# Editing a nanobody against an Arenimonas dioxygenase domain protein

The target is the prolyl 4-hydroxylase alpha subunit Fe(2+) 2OG dioxygenase domain-containing protein from Arenimonas.

Target sequence: MFNARPYVQTIALPGGHHCLVVDNALAEPERWRTLASKHAAQFFVDPHAGYPVRRLELPGPVLTAMDVFFSETFRDRMGFRRVVHGQGWLSLATAAAATPSRASSSGSGQGIGVMSLCLFDDPGLGGMVFPASLFPGDEPPLRVEARYNRLMVFDGASWHAPDIPASGVLADDPAQGRLSLDARFTCRRRLA

Starting nanobody, numbered sequentially along the chain: DVQLVESGGGLVQAGGSLRVSCAASGRTSDISAMGWFRQAPGKEREFVAAINLLADMTYYADSVKGRFTISRDSAKNTVYLQMNSLKPEDTAVYYCAAQDLSLFVFSLGADGFDYWGQGTQVTVSS

Here is the predicted structure of the unmutated complex.
């Protein structure tokens, strides 16, 4: 599924967090774009995603492959331990987010590792933006650019949103739209 | 369309090893699985091995488990069947097969495979 020996870049985020970036993450990214188009009618609106999006749930074998890659490559670098729960989707953005969001777990000593892999080749559809807070301040937001087959991995505690231009027009067809391969992993945090 | 071309068949002594290859060409992003079937004279075509291209999961018939290994080279759209500890019962025409792309449907029966090669003969002498 994923290329062997990924090169992991680290990008500092506001608030002492970081985003891990891997270019050329999937071995065969075109197969995933074709798959999304074949299942276009099965995408559903997800009101809990933190932005306007339609999603297609990933089957167990695929989610397991994503968990293995997350756990071997990113989990320890993010200060996470054992994965206790995971969810994965193909995601098709339908509009720009109204506000940044963050993902949290209700469990003490838990966090959420977020994976988002870009499956579109128009960088004008936007990457990810990481503001320091929801309020105006002196610290500027950090922007990570979209790149075809680029994987971003970050702690869900960071404020984040898809960096979709307000004037942007998003296609309903997964092959032409802002398509991503996404996962969220609920993890134990490392103890100090 | 997807085209499948087998190679590497031949004659081998019992207990020997042989590697067969299957190259996929054409619309290769339109498949989600590749595998091998075999047919001996007077017998029905039977499943040998398959690989799920979405998650790299492998599956084997009980008769070949521990002796045969399926693998792939994603850059070349090629799957390999390494056949070790060959027996005269392994003598057959070996067919490469592929499944049309689907997220949710995966079958190991011959009727679940949409594309077929022409086959390559493997003969194991006693």
């Amino acid at each position: 599924m994923f290329n062997a020996r990924p090169y992991v870049q680290t990008i500092a985020l506001p608030g002492g967090h970081h985003c891990l970036v891997v270019d050329n993450a999937l071995a065969e990214p075109e197969r995933w774009r074709t798959l999304a188009s074949k299942h276009a009618a099965q995408f559903f609106v997800d009101p809990h995603a933190g932005y306007p999006v339609r999603r297609l749930e990933l089957p167990g074998p695929v989610l397991t492959a994503m968990d293995v890659f997350f756990s071997e490559t990113f989990r320890d670098r993010m200060g996470f331990r054992r994965v206790v729960h995971g969810q994965g989707w193909l995601s098709l953005a339908t509009a720009a987010a109204a506000t940044p969001s963050r993902a949290s777990s209700s469990g003490s000593g838990q966090g959420i590792g977020v994976m988002s892999l870009c499956l579109f080749d128009d960088p004008g559809l936007g990457g990810m933006v990481f503001p320091a807070s929801l309020f105006p301040g002196d610290e500027p937001p950090l922007r990570v650019e979209a790149r075809y087959n680029r994987l971003m991995v970050f702690d869900g505690a960071s404020w984040h949103a898809p960096d979709i231009p307000a004037s942007g027009v998003l296609a309903d067809d997964p092959a032409q739209g802002r398509l991503s391969l996404d996962a969220r992993f609920t993890c134990r945090r490392r103890l100090a | 369309d997807v085209q499948l071309v087998e190679s590497g068949g031949g004659l081998v002594q019992a207990g020997g090893s042989l590697r067969v290859s299957c190259a996929a060409s054409g619309r290769t992003s339109d498949i989600s699985a590749m595998g091998w079937f075999r047919q001996a004279p007077g017998k029905e075509r039977e499943f040998v091995a398959a690989i799920n291209l979405l998650a790299d999961m492998t599956y084997y018939a009980d008769s070949v488990k521990g002796r045969f290994t399926i693998s792939r080279d994603s850059a070349k759209n090629t799957v390999y069947l390494q056949m070790n500890s060959l027996k005269p019962e392994d003598t057959a025409v070996y067919y490469c097969a592929a499944q049309d792309l689907s997220l949710f449907v995966f079958s190991l029966g011959a009727d679940g495979f949409d594309y077929w090669g022409q086959g390559t003969q493997v003969t194991v002498s006693s």

All structures and binding outcomes described here come from computation, not from measurement.

## Trial 1: I31E and D100Y

With I31E and D100Y, predicted binding deteriorates relative to the starting design, which remains the parent. In the parent, I31 of CDR1 makes a backbone hydrogen bond to target R31, and D100 of CDR3 grazes target K38. The variant cannot be placed reliably on the target, so its contacts cannot show which edit is responsible.

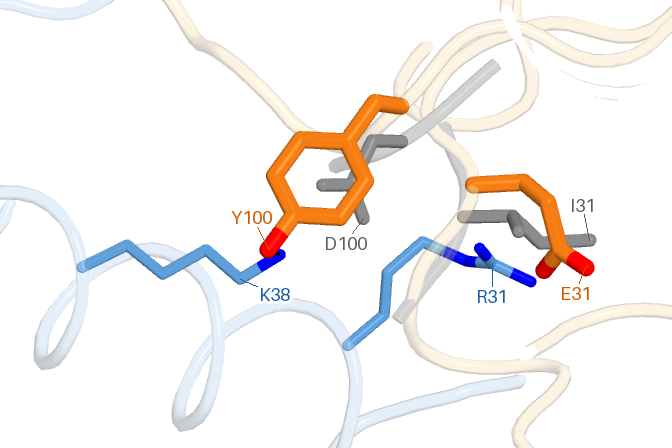
I31E and D100Y near target R31 and K38, with old side chains in gray, new ones in orange and target residues in blue. In every panel, a dashed line is a polar contact in that particular model; the description keeps to bonds found in a majority of the models.

## Trial 2: I31L

For I31L, the predicted binding verdict is unfavorable. The docking again becomes uncertain, leaving the fate of the hydrogen bond to target R31 unknown. Leucine matches isoleucine in size but lacks its beta branch, which may help shape CDR1.

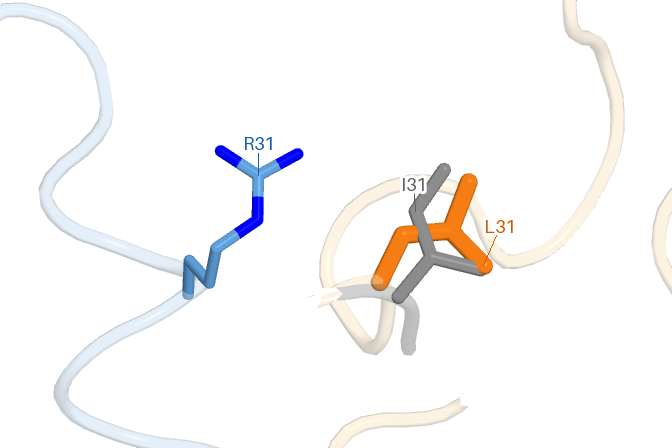
I31L beside target R31, with the variant overlaid on the parent's pose.

## Trial 3: S102D

Were the binder to take on S102D, the expected result would be better binding. In CDR3, serine lightly contacts target L35 and H39; aspartate also reaches target K38, to which binder L101 gains a backbone hydrogen bond. A negative charge near that lysine plausibly helps seat the loop. The edit is carried forward.

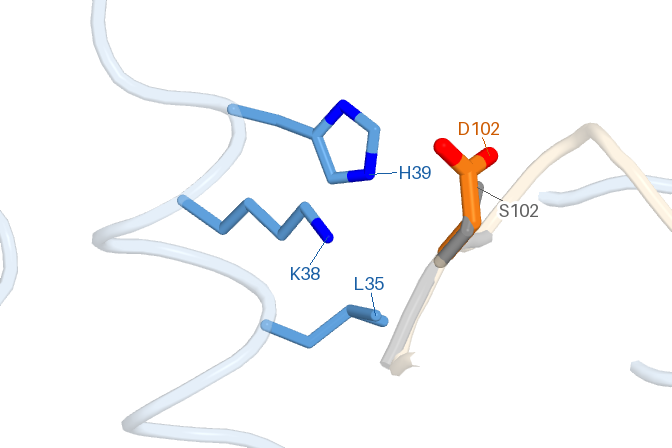
S102D with target L35, K38 and H39.

## Trial 4: L53R and L103Y

With L53R and L103Y, predicted binding falls far below the parent's. Binder L53, in CDR2, lies against target R31, whereas arginine finds no stable partner, perhaps through charge repulsion. In CDR3, L103 contacts target L35, H39, L56, L58 and P59; tyrosine instead meets target M1, R31, W32, L35 and V62.

The binder shifts, gaining a salt bridge from its D30 to target R31 but losing the CDR1 backbone hydrogen bonds to that arginine. Either edit could be the cause, and neither is kept.

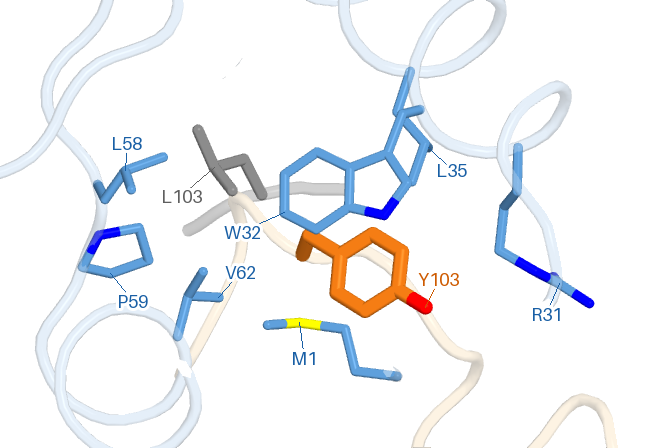
L103Y among target M1, R31, W32, L35, L58, P59 and V62.

## Trial 5: D30S and A55I

For D30S with A55I, the computed verdict is favorable. Binder position 30, in CDR1, only brushes target T34 before and after. In CDR2, alanine contacts target P61, while isoleucine extends to V62 and A65 on the same helix. Binder F104 gains contact with target P59, and binder M57 leaves target P61.

Fuller coverage of a nonpolar patch is a likely explanation, although the two edits are not tested separately. Both join the parent.

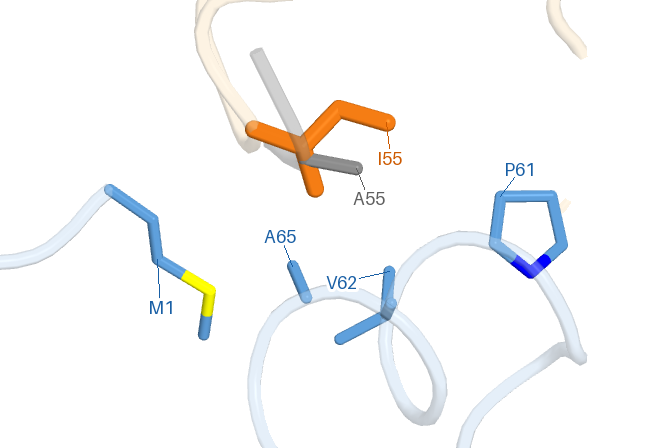
A55I with target M1, P61, V62 and A65.

## Trial 6: L101P

Adopting L101P would bring a large predicted loss of binding. This CDR3 leucine rests on target R31, T34 and L35. Proline keeps the backbone hydrogen bond to target K38 but packs against that residue alone, and binder L103 and F104 also lose contacts. Its compact, rigid ring probably covers less of the helix and distorts the loop.

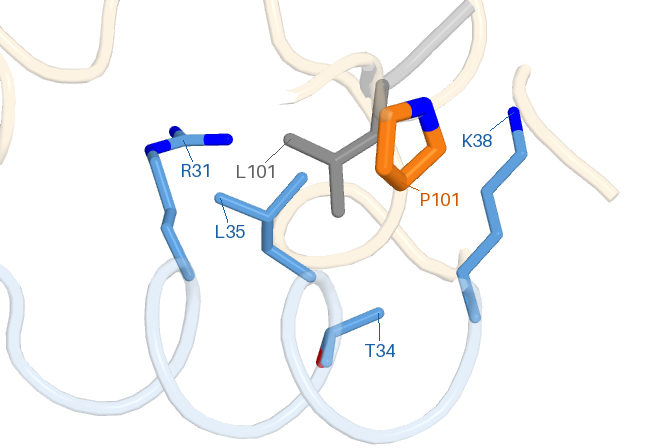
L101P with target R31, T34, L35 and K38.

## Trial 7: L53Q and L101K

With L53Q and L101K, modelled binding deteriorates sharply relative to the parent. Glutamine preserves packing against target R31, but lysine gives up the leucine's contacts and merely skims target K38 and H39. Binder D56 loses its hydrogen bond to the target M1 backbone, and binder L103 loses packing against target H39 and L56.

A new salt bridge from binder D100 to target K38 does not compensate. The contacts point toward L101K, though L53Q may contribute.

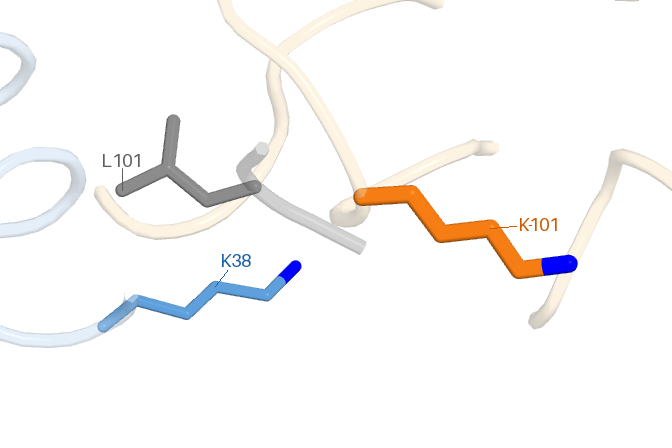
L101K near target K38, with the parent overlaid on the new pose.

## Trial 8: D102S

For the reversion D102S, the predicted verdict is unfavorable. Serine retains light contact with target L35 and H39 but no longer reaches K38. This supports the inference that the negative charge helps even without a salt bridge, and aspartate stays.

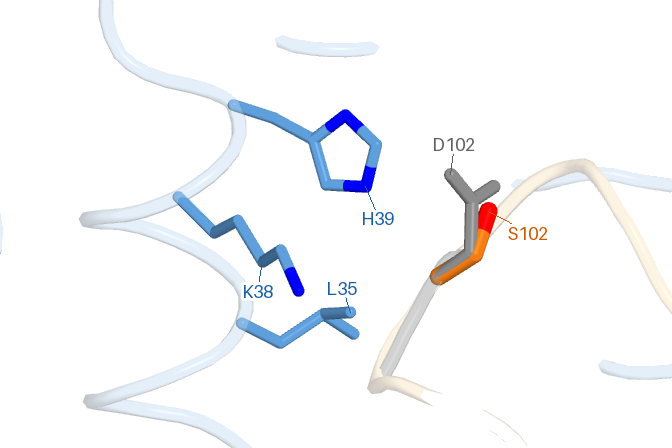
D102S with target L35, K38 and H39.

## Trial 9: L54A

Were the binder to take on L54A, predicted binding would be much weaker. The CDR2 leucine spans target R31, W32 and L35, while alanine reaches only W32. Binder L103 also loses target L56 and L58, suggesting that the bulk of L54 both covers the helix and helps position CDR3.

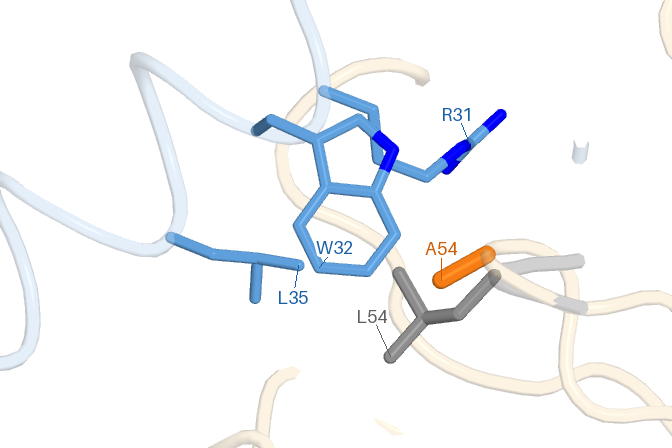
L54A with target R31, W32 and L35.

## Trial 10: L103I

With L103I, computed binding deteriorates relative to the parent. Isoleucine retains packing against target L35, H39 and P59 and the backbone hydrogen bond to H39, but misses the target strand residues L56 and L58. Leucine branches farther from the backbone, which appears to suit that reach.

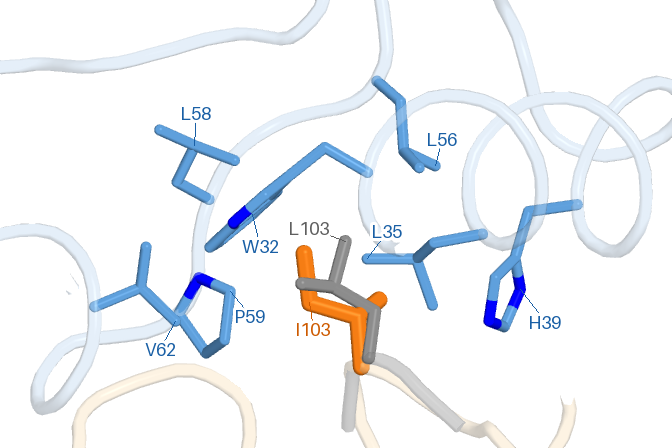
L103I among target W32, L35, H39, L56, L58, P59 and V62.

## Trial 11: S29L

For S29L, the modelled binding verdict is favorable. The CDR1 serine makes only glancing contact with target R31 and T34, whereas leucine packs against target E30 and R31. Both are charged, but their side chains have nonpolar stems that a leucine can plausibly cover. The edit is carried forward.

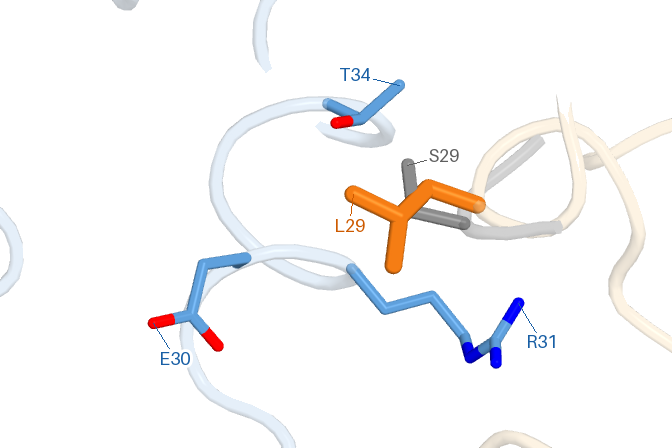
S29L with target E30, R31 and T34.

## Trial 12: D102R

Taking on D102R would cause a large loss of predicted binding. Both side chains only graze target L35 and H39, so direct contacts do not explain it. Charge near target K38 may, since aspartate outperforms both neutral serine and positive arginine here.

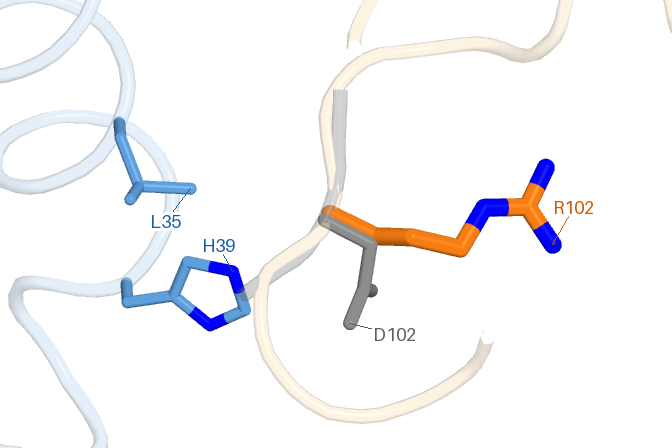
D102R with target L35 and H39.

## Trial 13: I31T

With I31T, predicted binding is essentially unchanged, and the parent keeps isoleucine. The backbone hydrogen bond to target R31 persists. Threonine is beta-branched like isoleucine, unlike the leucine and glutamate tried earlier, so shape may matter more here than hydrophobicity.

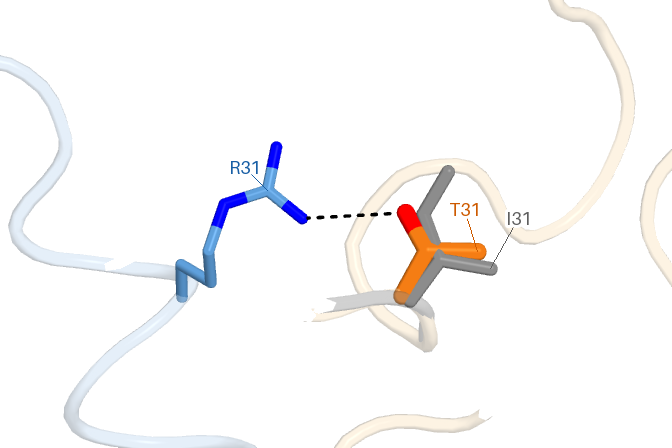
I31T beside target R31.

## Trial 14: L101Q

For L101Q, the computed verdict is strongly unfavorable. Glutamine keeps contact with target L35 and the backbone hydrogen bond to K38, and adds hydrogen bonds to the target backbone at R31 and L35. However, leucine's packing against target R31 and T34 disappears. The added polar bonds apparently cannot replace that nonpolar coverage.

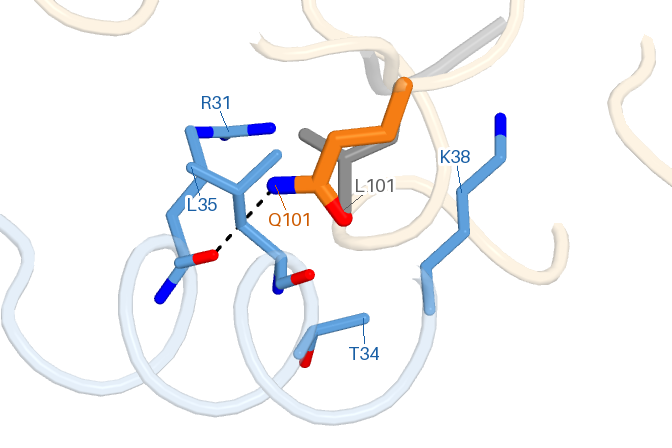
L101Q with target R31, T34, L35 and K38.

## Trial 15: D100Q

Were the binder to take on D100Q, little change in binding would be expected. Aspartate has only marginal contact with target K38, and glutamine has no lasting contact with the target, suggesting that this charge contributes little. The parent is retained.

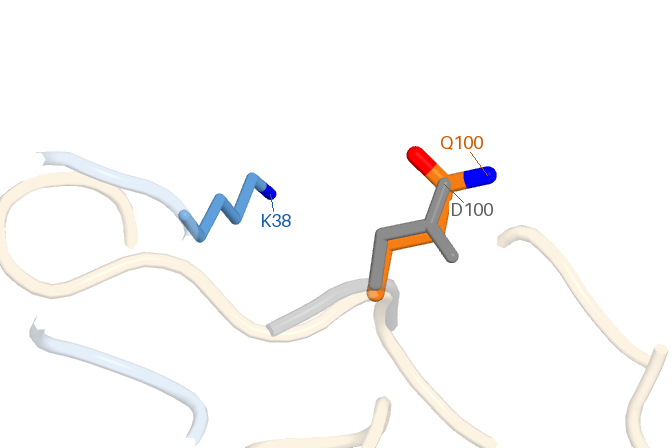
D100Q near target K38.

## The design with S29L, D30S, A55I and S102D

The best design overall is the one from trial 11. It is predicted to bind far better than the starting nanobody, and its interface is modelled with confidence.

Final sequence: DVQLVESGGGLVQAGGSLRVSCAASGRTLSISAMGWFRQAPGKEREFVAAINLLIDMTYYADSVKGRFTISRDSAKNTVYLQMNSLKPEDTAVYYCAAQDLDLFVFSLGADGFDYWGQGTQVTVSS

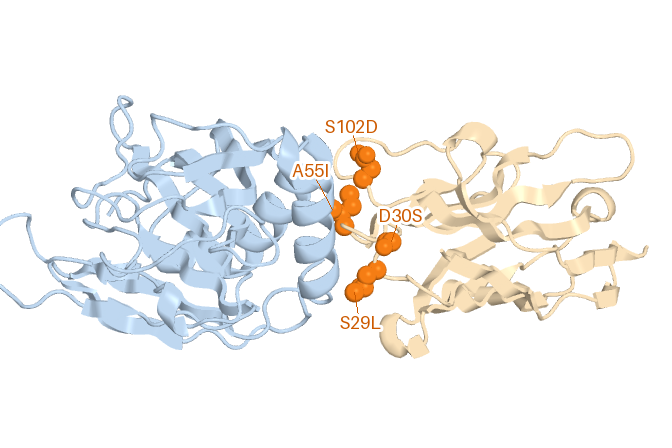
The final complex, with the target in pale blue, the binder in pale orange and the side chains changed by S29L, D30S, A55I and S102D as orange spheres.

## What the target wants from a binder

The predictions favor nonpolar side chains along the target helix bearing R31, W32, T34 and L35. Binder L54 and L101 are central to this packing, L29 extends it to target E30, and L103 bridges to the target strand at L56 and L58. Binder L53 also lies on target R31, and I55 covers target P61, V62 and A65, though both positions are tested only in paired edits.

Around this core, the predictions favor aspartate at binder position 102, near target K38, and a beta-branched residue at binder position 31. The best design also keeps backbone hydrogen bonds from CDR1 to target R31 and from CDR3 to target K38 and H39, along with a salt bridge from framework R72 to target E28. Binder position 100 tolerates glutamine.

The binder edits to avoid, according to the predictions, are shrinking L54, placing proline or a polar residue at 101, putting arginine at 102, and swapping leucine and isoleucine at 31 or 103. Extra hydrogen bonds or salt bridges do not rescue predicted binding in the variants that give up the leucine packing.